The target is a DUF721 domain-containing protein from an Acidobacteriota bacterium, possibly a single domain of it.

Target sequence: MKSVGSVLSQFLDRIASDEEIALIFLSELWPQIVGKDLASKSRPLALRDKRLLLTVPSEIWAKELTQLREMLVHAVNKHWDLSLIEKIDFEVRT

Starting nanobody (VHH), numbered sequentially like the target: QVQLVESGGGLVQPGRSLRLSCAASGYTGSFDLMAWYRQAPGKQRELVASIFISGIIYYADSVKGRFTISRDNGKNTVYLQMNSLKPEDTAVYYCNVFPSLYWGQGTQVTVSS

Backbone model:
Amino acid sequence: MKSVGSVLSQFLDRIASDEEIALIFLSELWPQIVGKDLASKSRPLALRDKRLLLTVPSEIWAKELTQLREMLVHAVNKHWDLSLIEKIDFEVRT
Amino acid sequence: QVQLVESGGGLVQPGRSLRLSCAASGYTGSFDLMAWYRQAPGKQRELVASIFISGIIYYADSVKGRFTISRDNGKNTVYLQMNSLKPEDTAVYYCNVFPSLYWGQGTQVTVSS
Repeated sequence: MKSVGSVLSQFLDRIASDEEIALIFLSELWPQIVGKDLASKSRPLALRDKRLLLTVPSEIWAKELTQLREMLVHAVNKHWDLSLIEKIDFEVRT
Repeated sequence: QVQLVESGGGLVQPGRSLRLSCAASGYTGSFDLMAWYRQAPGKQRELVASIFISGIIYYADSVKGRFTISRDNGKNTVYLQMNSLKPEDTAVYYCNVFPSLYWGQGTQVTVSS
């Protein structure tokens, strides 16, 4: 039987190595990671090569969230204590 | 409308400490993100520290280990404890919050012999 620490380690390894799984958890936990108001103006859409794509509702919000880019990268990685993403891009969707 | 009031600045000698406060009013919820910025004369405003409502904290490299950010969500207030102050920390310190597009007037911190 695997220990609780071994199960957690295998889970984190899967998130770190499979960006489709990582995207599912980022999307599910987005409000918990960034807060409800930030999550109401942004949604994870894609993750590829450690680049996270967020949808945002307008160019105004794209500009505002661009200023938060470093803090958002930090918040995502700190949530799992992993180097999950390196960069955030934005796509406007109404 | 959200109003931000910074306080706690002053003139201090190198190696001393200051505690900055920023009270936000005019908002009935809690802010997802609260942050401290600073702007030295002739330089661009730079991010110093931020704290998410989740408790996740970011520090700029230049202040890690010396500054501590914290928040009191009941008062919508963010704090910056600044220890081991250096002349390079001299700046006007501003708080900013999300969701909000407003800046306060700032509080002057001067570190000089």

All structures and binding outcomes here are computational predictions, not measurements.

## Mutant 1: D32N+Y58N

Judged against the starting design, D32N+Y58N is predicted to confer greatly diminished binding. The binder's D32, in CDR1, normally hydrogen bonds to the backbone of target K36, D37 and L38, despite the nearby negative charge of D37. Y58, in CDR2, rests against target H74. The asparagines remove a charge and a ring, but the mutant has no reliable docked position, so neither loss can be singled out.

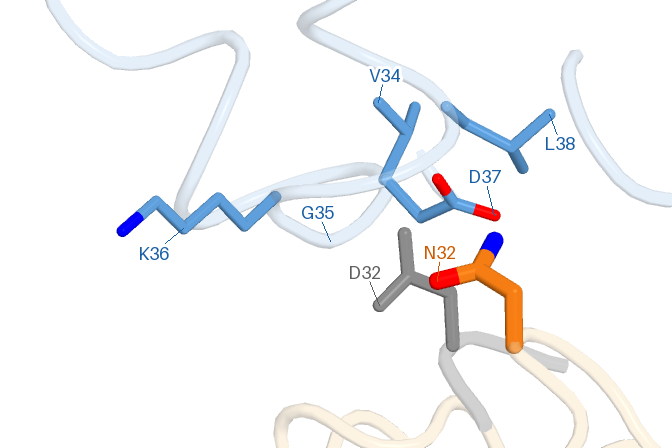
D32N beside target V34 to L38, with the old side chain gray, the new one orange and target residues blue. These views use one predicted model apiece and draw its polar contacts as dashes; only those that persist from model to model count as bonds in the text.

## Mutant 2: D32E+F52W

If the binder takes on D32E+F52W, its engagement with the target will likely be severely impaired. Glutamate keeps the charge at position 32 but reaches farther. Tryptophan enlarges a CDR2 ring already lying against target V34, L38, M71, L72 and A75. Either could crowd the interface, though the modelled complex is too uncertain to say.

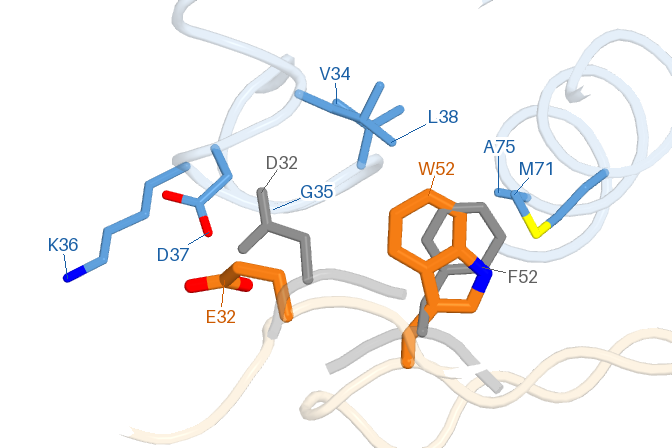
F52W and D32E with target V34 to L38, M71 and A75.

## Mutant 3: P99L

When introduced into this binder, P99L is predicted to impair binding sharply. The CDR3 proline sits against target D37, and with leucine no dependable binding mode emerges. Proline restricts the backbone, so it may be holding the loop in a shape that suits the target.

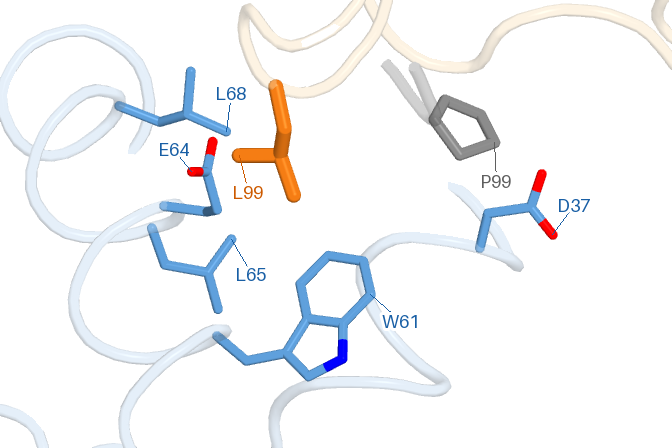
P99L, overlaid on the earlier pose, near target D37, W61, E64, L65 and L68.

## Mutant 4: D32R+I57T

Following D32R+I57T, predicted binding is greatly reduced. Arginine might seem a natural partner for target D37, but it replaces a short side chain that hydrogen bonds to the target's backbone. The binder's I57, in CDR2, bonds to target H74 through its main chain, which threonine could in principle also do. The mutant cannot be placed with confidence, leaving the cause open.

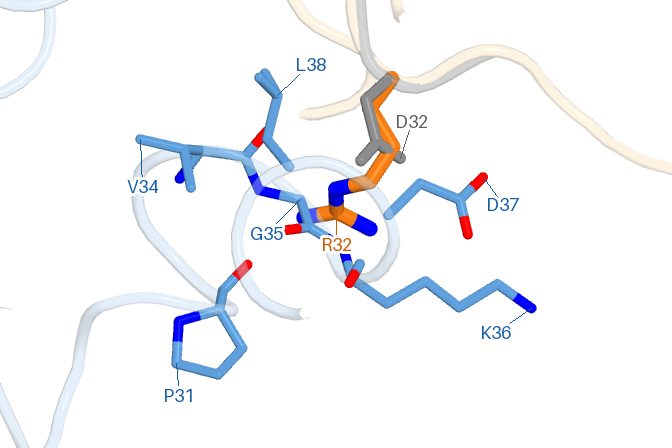
D32R, overlaid on the earlier pose, near target P31 and V34 to L38.

## Mutant 5: F52Y+Y58E+F98I+L101K

Within the binder, F52Y+Y58E+F98I+L101K is expected to decrease affinity substantially. Position 52 brings a hydroxyl to a nonpolar patch, and position 58 swaps the ring at target H74 for an acid. In CDR3, F98 gives up the ring touching target D37, L38 and W61, while L101 becomes a lysine beside target E64. Any benefit from that charge pairing is hidden in a mutant that docks unreliably.

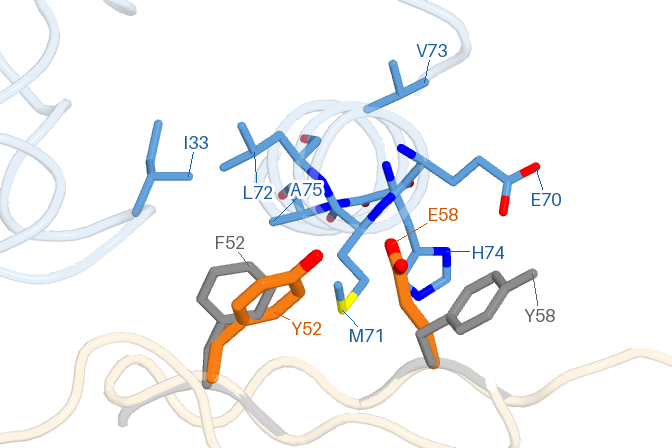
F52Y and Y58E, overlaid on the earlier pose, near target I33 and E70 to A75.

## Mutant 6: D32Y+L33K+S50N+I56F

The D32Y+L33K+S50N+I56F variant is predicted to bind much less tightly than the starting design. The binder's L33, in CDR1, lies on target L68 and M71, an unpromising place for a charge. The other mutations add bulk at D32, at S50 beside target M71, and at I56 beside target A75 and K78. No trustworthy complex is available to separate these effects.

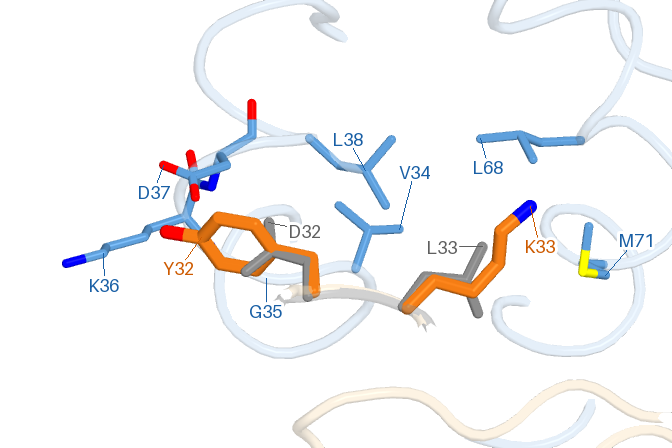
D32Y and L33K, overlaid on the earlier pose, near target V34 to L38, L68 and M71.

## Mutant 7: F52I+S54N

Judged against the starting design, F52I+S54N confers improved predicted binding. In CDR2, S54 only grazes target Q32 and I33, whereas the longer asparagine hydrogen bonds to their backbone. Isoleucine at 52 keeps only the contact with target V34. Elsewhere, binder L33 shifts from target L68 to L38, and framework Y37 meets target Q67.

The new hydrogen bonds plausibly outweigh the lost packing, although neither mutation is tested alone. Both are carried forward.

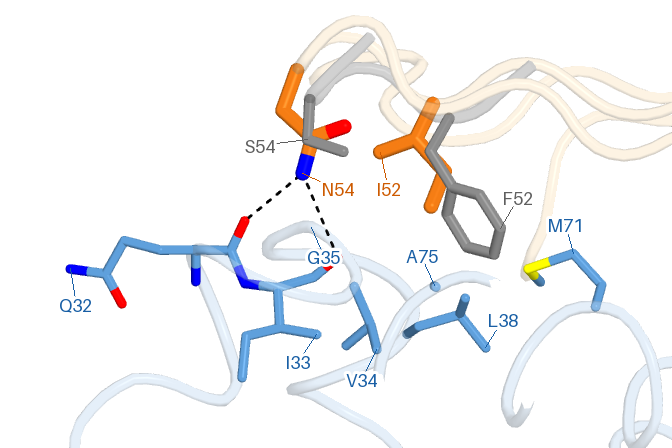
F52I and S54N with target Q32 to G35, L38, M71 and A75.

## Mutant 8: T28G+I52L+N54S+I57T

If the best design so far takes on T28G+I52L+N54S+I57T, its engagement will likely be badly impaired. N54S removes the amide that reaches the backbone of target Q32 and I33, and I52L reshapes the side chain against target V34. I57T alters the residue bonded to target H74, while T28, in CDR1, has no stable contact to lose. Losing the amide is a reasonable suspect, but the docking is too uncertain to confirm it.

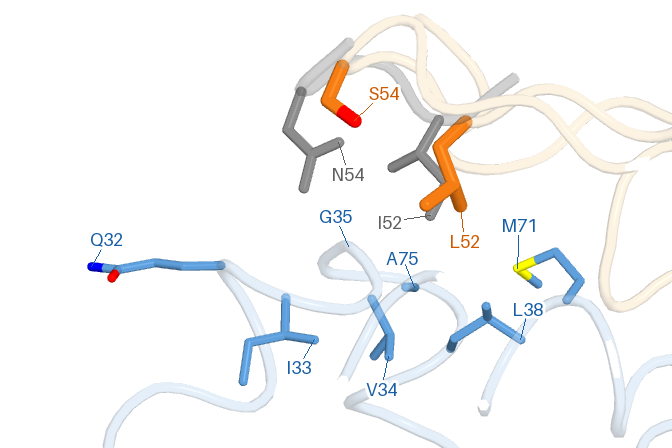
I52L and N54S with target Q32 to G35, L38, M71 and A75.

## Mutant 9: T28S+I52F+N54S+P99G

When introduced into the best design so far, T28S+I52F+N54S+P99G impairs predicted binding. The restored F52 touches target M71 as well as V34, but S54 loses the hydrogen bonds to target Q32 and I33. P99 lies against target D37, K41 and W61, whereas glycine only brushes W61. Position 28 stays out of contact. The loss probably reflects weaker anchoring by CDR2, CDR3 or both.

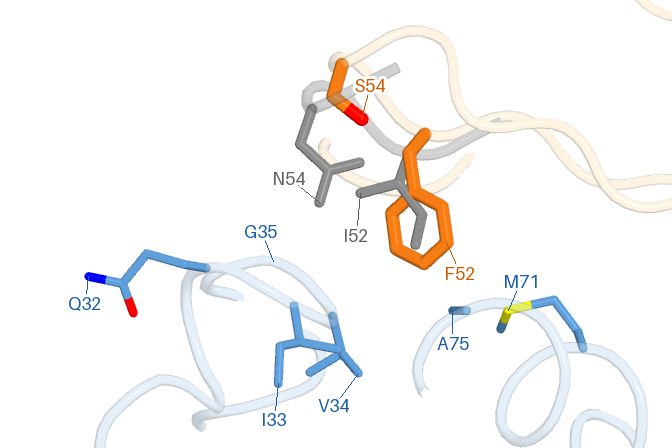
I52F and N54S with target Q32 to G35, M71 and A75.

## Mutant 10: G29S

Following G29S, predicted binding is enhanced. Neither residue makes a lasting target contact at this CDR1 position, so the effect appears indirect, perhaps because serine limits the loop's flexibility. Binder L33 moves from target M71 to L68, P99 moves from target D37 to E64, and the backbone of S100 gains a hydrogen bond to E64. The backbone of binder D32 loses its bond to target D37. G29S is kept.

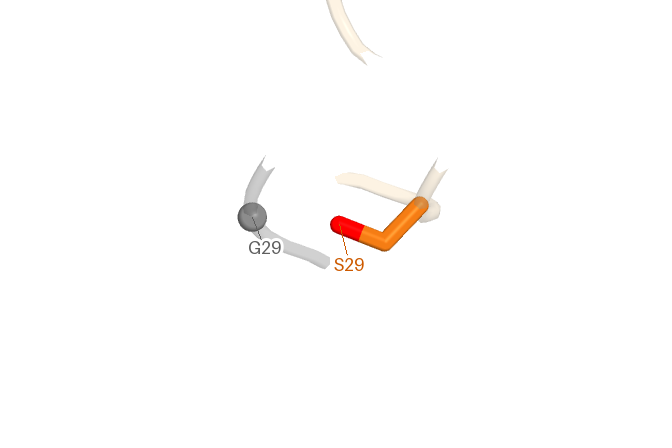
G29S, with the old binder overlaid on the new pose and no target residue near enough to draw.

## Mutant 11: T28G

Within the binder, T28G leaves predicted affinity about the same. Position 28 stays clear of the target. Binder L33 returns to target M71 and the D32 backbone regains its bond to target D37, while the new P99 and S100 backbone contacts with target E64 disappear. These exchanges seem to balance, and the mutation is not adopted here.

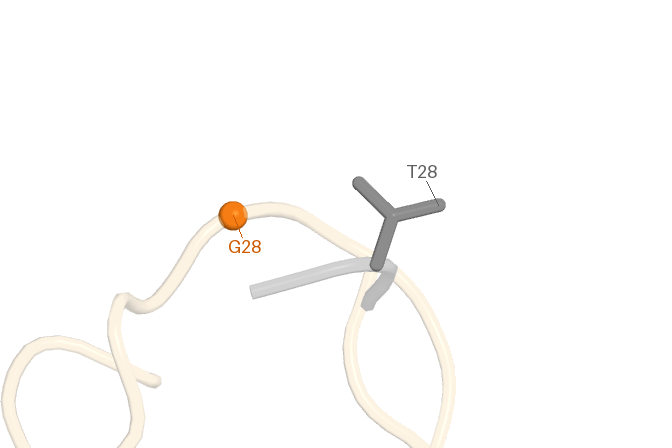
T28G, with the old binder overlaid on the new pose and no target residue within drawing range.

## Mutant 12: I56L+S100N

The I56L+S100N variant is expected to bind far less tightly than the best design so far. The binder's I56 only skims target I33 and A75, while S100, in CDR3, hydrogen bonds to target E64 and Q67. Both substitutions are chemically modest, yet no convincing complex results, and the contacts do not reveal why.

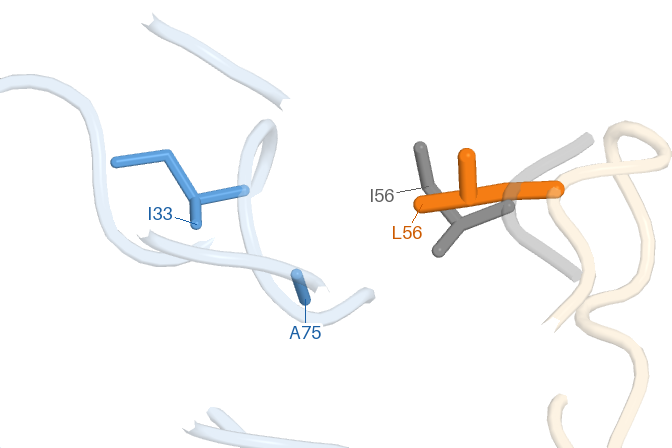
I56L, overlaid on the earlier pose, near target I33 and A75.

## Mutant 13: Y58F+F98Y+S100D+L101F

Judged against the best design so far, Y58F+F98Y+S100D+L101F confers greatly diminished predicted binding. F58 keeps its packing but lacks the hydroxyl that bonds to target E70. F98 spreads across target D37, L38, K41, W61, E64, L65 and L68, whereas tyrosine retains only L68, perhaps because its hydroxyl fits this patch poorly. D100 loses the bonds to target E64 and Q67. Closer packing of F101 on target W61 and E64 does not appear to compensate.

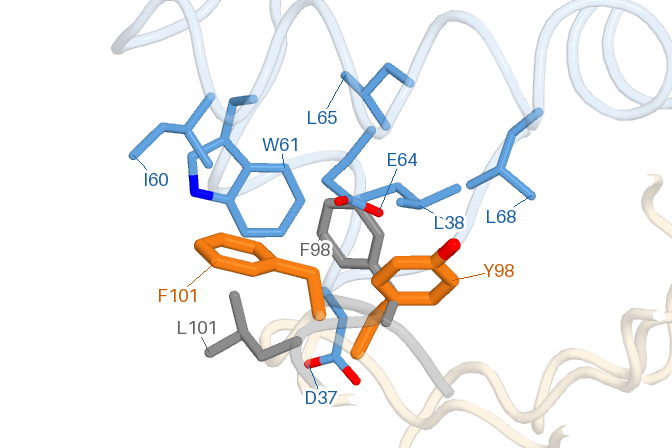
F98Y and L101F with target D37, L38, I60, W61, E64, L65 and L68.

## Mutant 14: T28G+L33F+I53S+S100N

If the binder takes on T28G+L33F+I53S+S100N, its engagement will likely be enhanced. F33 keeps the leucine's contacts with target L38 and L68, adds M71, and hydrogen bonds through its backbone to target D37. Framework residues Y37 and L47 gain contacts with target L68 and M71, respectively. G28 and S53 make no steady contact, and N100 gives up the bonds to target E64 and Q67.

Fuller coverage of the nonpolar patch by F33 is a plausible explanation, though it is not isolated. The result also suggests that the S100 bonds are dispensable. All four mutations are carried forward.

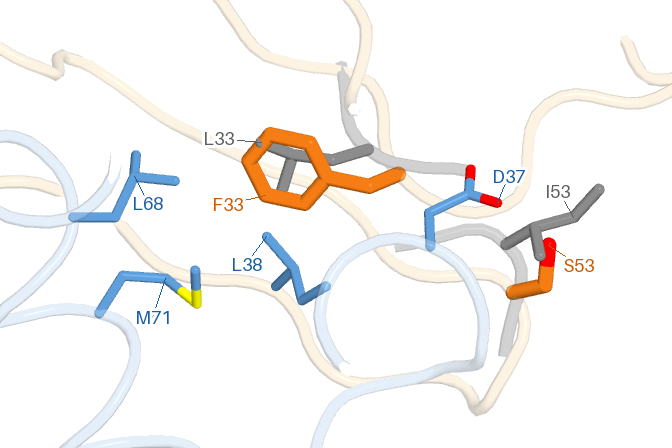
L33F and I53S with target D37, L38, L68 and M71.

## Mutant 15: D32R

When introduced alone into the best design so far, D32R severely impairs predicted binding. The aspartate nestles against target G35, K36 and D37 and bonds to the K36 backbone, while the arginine mutant finds no reliable position. Here a helix begins just after the G35 turn, and exposed backbone NH groups at helix starts often favor a short acidic side chain. That would fit the poor results of every mutant replacing D32.

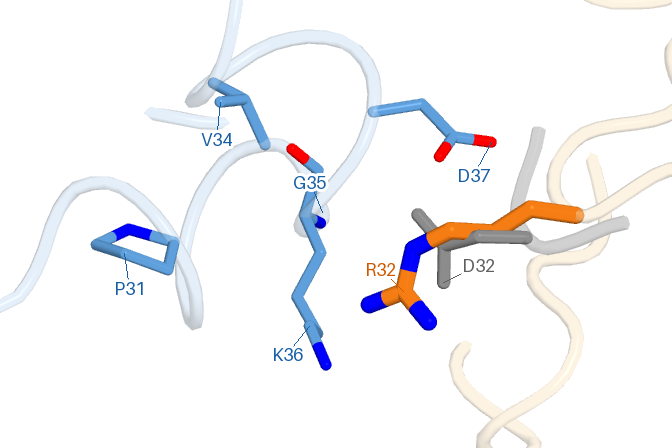
D32R near target P31 and V34 to D37.

## Mutant 16: Y58V

Following Y58V, predicted binding is greatly reduced. Valine still touches target E70, M71 and H74 but cannot hydrogen bond to E70. The neighboring I57 loses its backbone bond to target H74, framework Y37 and L47 lose contacts with target L68 and M71, and binder D61 comes close to the like-charged target E70. Tyrosine probably helps seat this whole side of the binder, with both ring and hydroxyl potentially contributing.

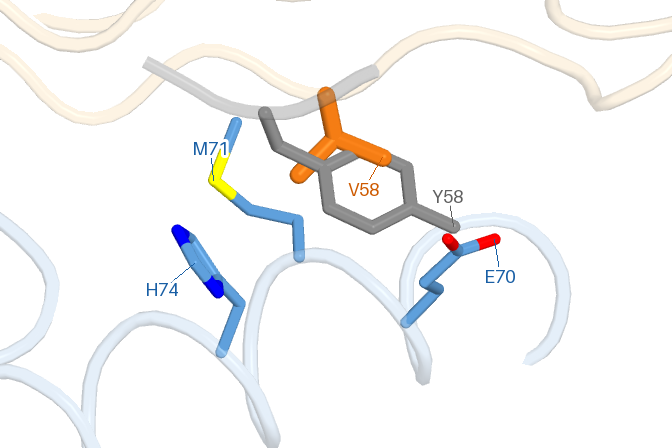
Y58V with target E70, M71 and H74.

## Mutant 17: S30E+F98D

Within the binder, S30E+F98D decreases predicted affinity. E30, in CDR1, gains a backbone hydrogen bond to target K36, and salt bridges form from D98 to target K41 and from binder R45 to target E64. However, position 98 loses its packing on target L38, W61 and L65 and places an acid beside target D37. P99 also slips off target K41 and W61. The new polar contacts seem a poor exchange for the aromatic ring.

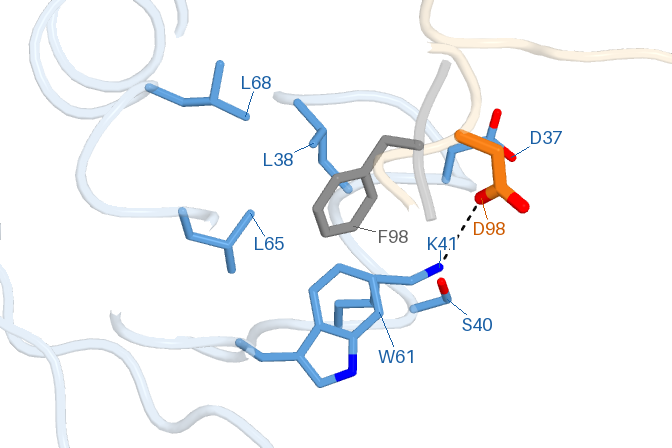
F98D with target D37, L38, S40, K41, W61, L65 and L68.

## Mutant 18: S30I+S50Y

The S30I+S50Y variant is predicted to bind far less tightly than the best design so far. The binder's S30 lightly touches target K36, and S50, in CDR2, lightly touches target M71. A light contact need not mean spare room, and tyrosine may crowd M71. With no dependable complex, that remains a guess.

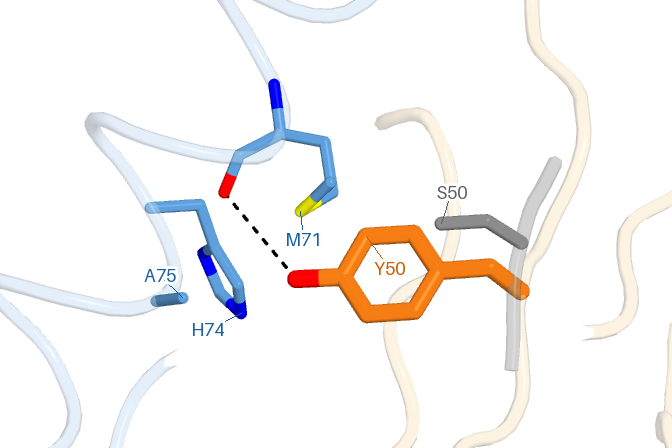
S50Y with target M71, H74 and A75.

## The resulting design

Mutant 14 is the best overall, with a confidently modelled interface and far better predicted binding than the start. It carries T28G+G29S+L33F+F52I+I53S+S54N+S100N.

Final sequence: QVQLVESGGGLVQPGRSLRLSCAASGYGSSFDFMAWYRQAPGKQRELVASIISNGIIYYADSVKGRFTISRDNGKNTVYLQMNSLKPEDTAVYYCNVFPNLYWGQGTQVTVSS

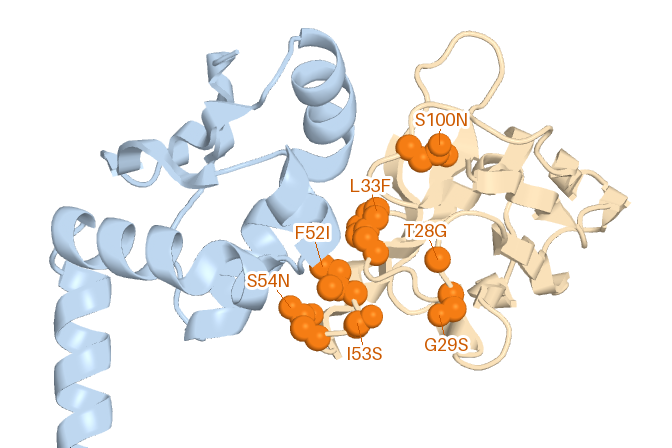
The whole final complex, with the target pale blue, the binder pale orange and side chains that differ from the start as orange spheres.

## What this target wants from a binder

The predictions favor nonpolar coverage of the target's helical face around L38, W61, L65, L68 and M71. Phenylalanines at binder positions 33 and 98 supply much of it, supported by framework Y37 and L47 and by P99 and L101 near target W61. In CDR2, isoleucines at 52 and 56 cover target V34 and A75, respectively.

Around this core, the models favor well-placed hydrogen bonds. These call for a short aspartate at binder 32 for the backbone of target K36, an asparagine at 54 for the backbone of target Q32 and I33, and a tyrosine at 58 for target E70, with the I57 backbone meeting target H74. Serine at binder 29 helps without touching the target.

The clearest changes to avoid are D32R, Y58V and P99L, each predicted to be very damaging alone. Mutants that replace F98 or enlarge S50 also fare poorly, though always alongside other mutations. Matching a nearby target charge is not favored when it costs backbone hydrogen bonds or aromatic packing.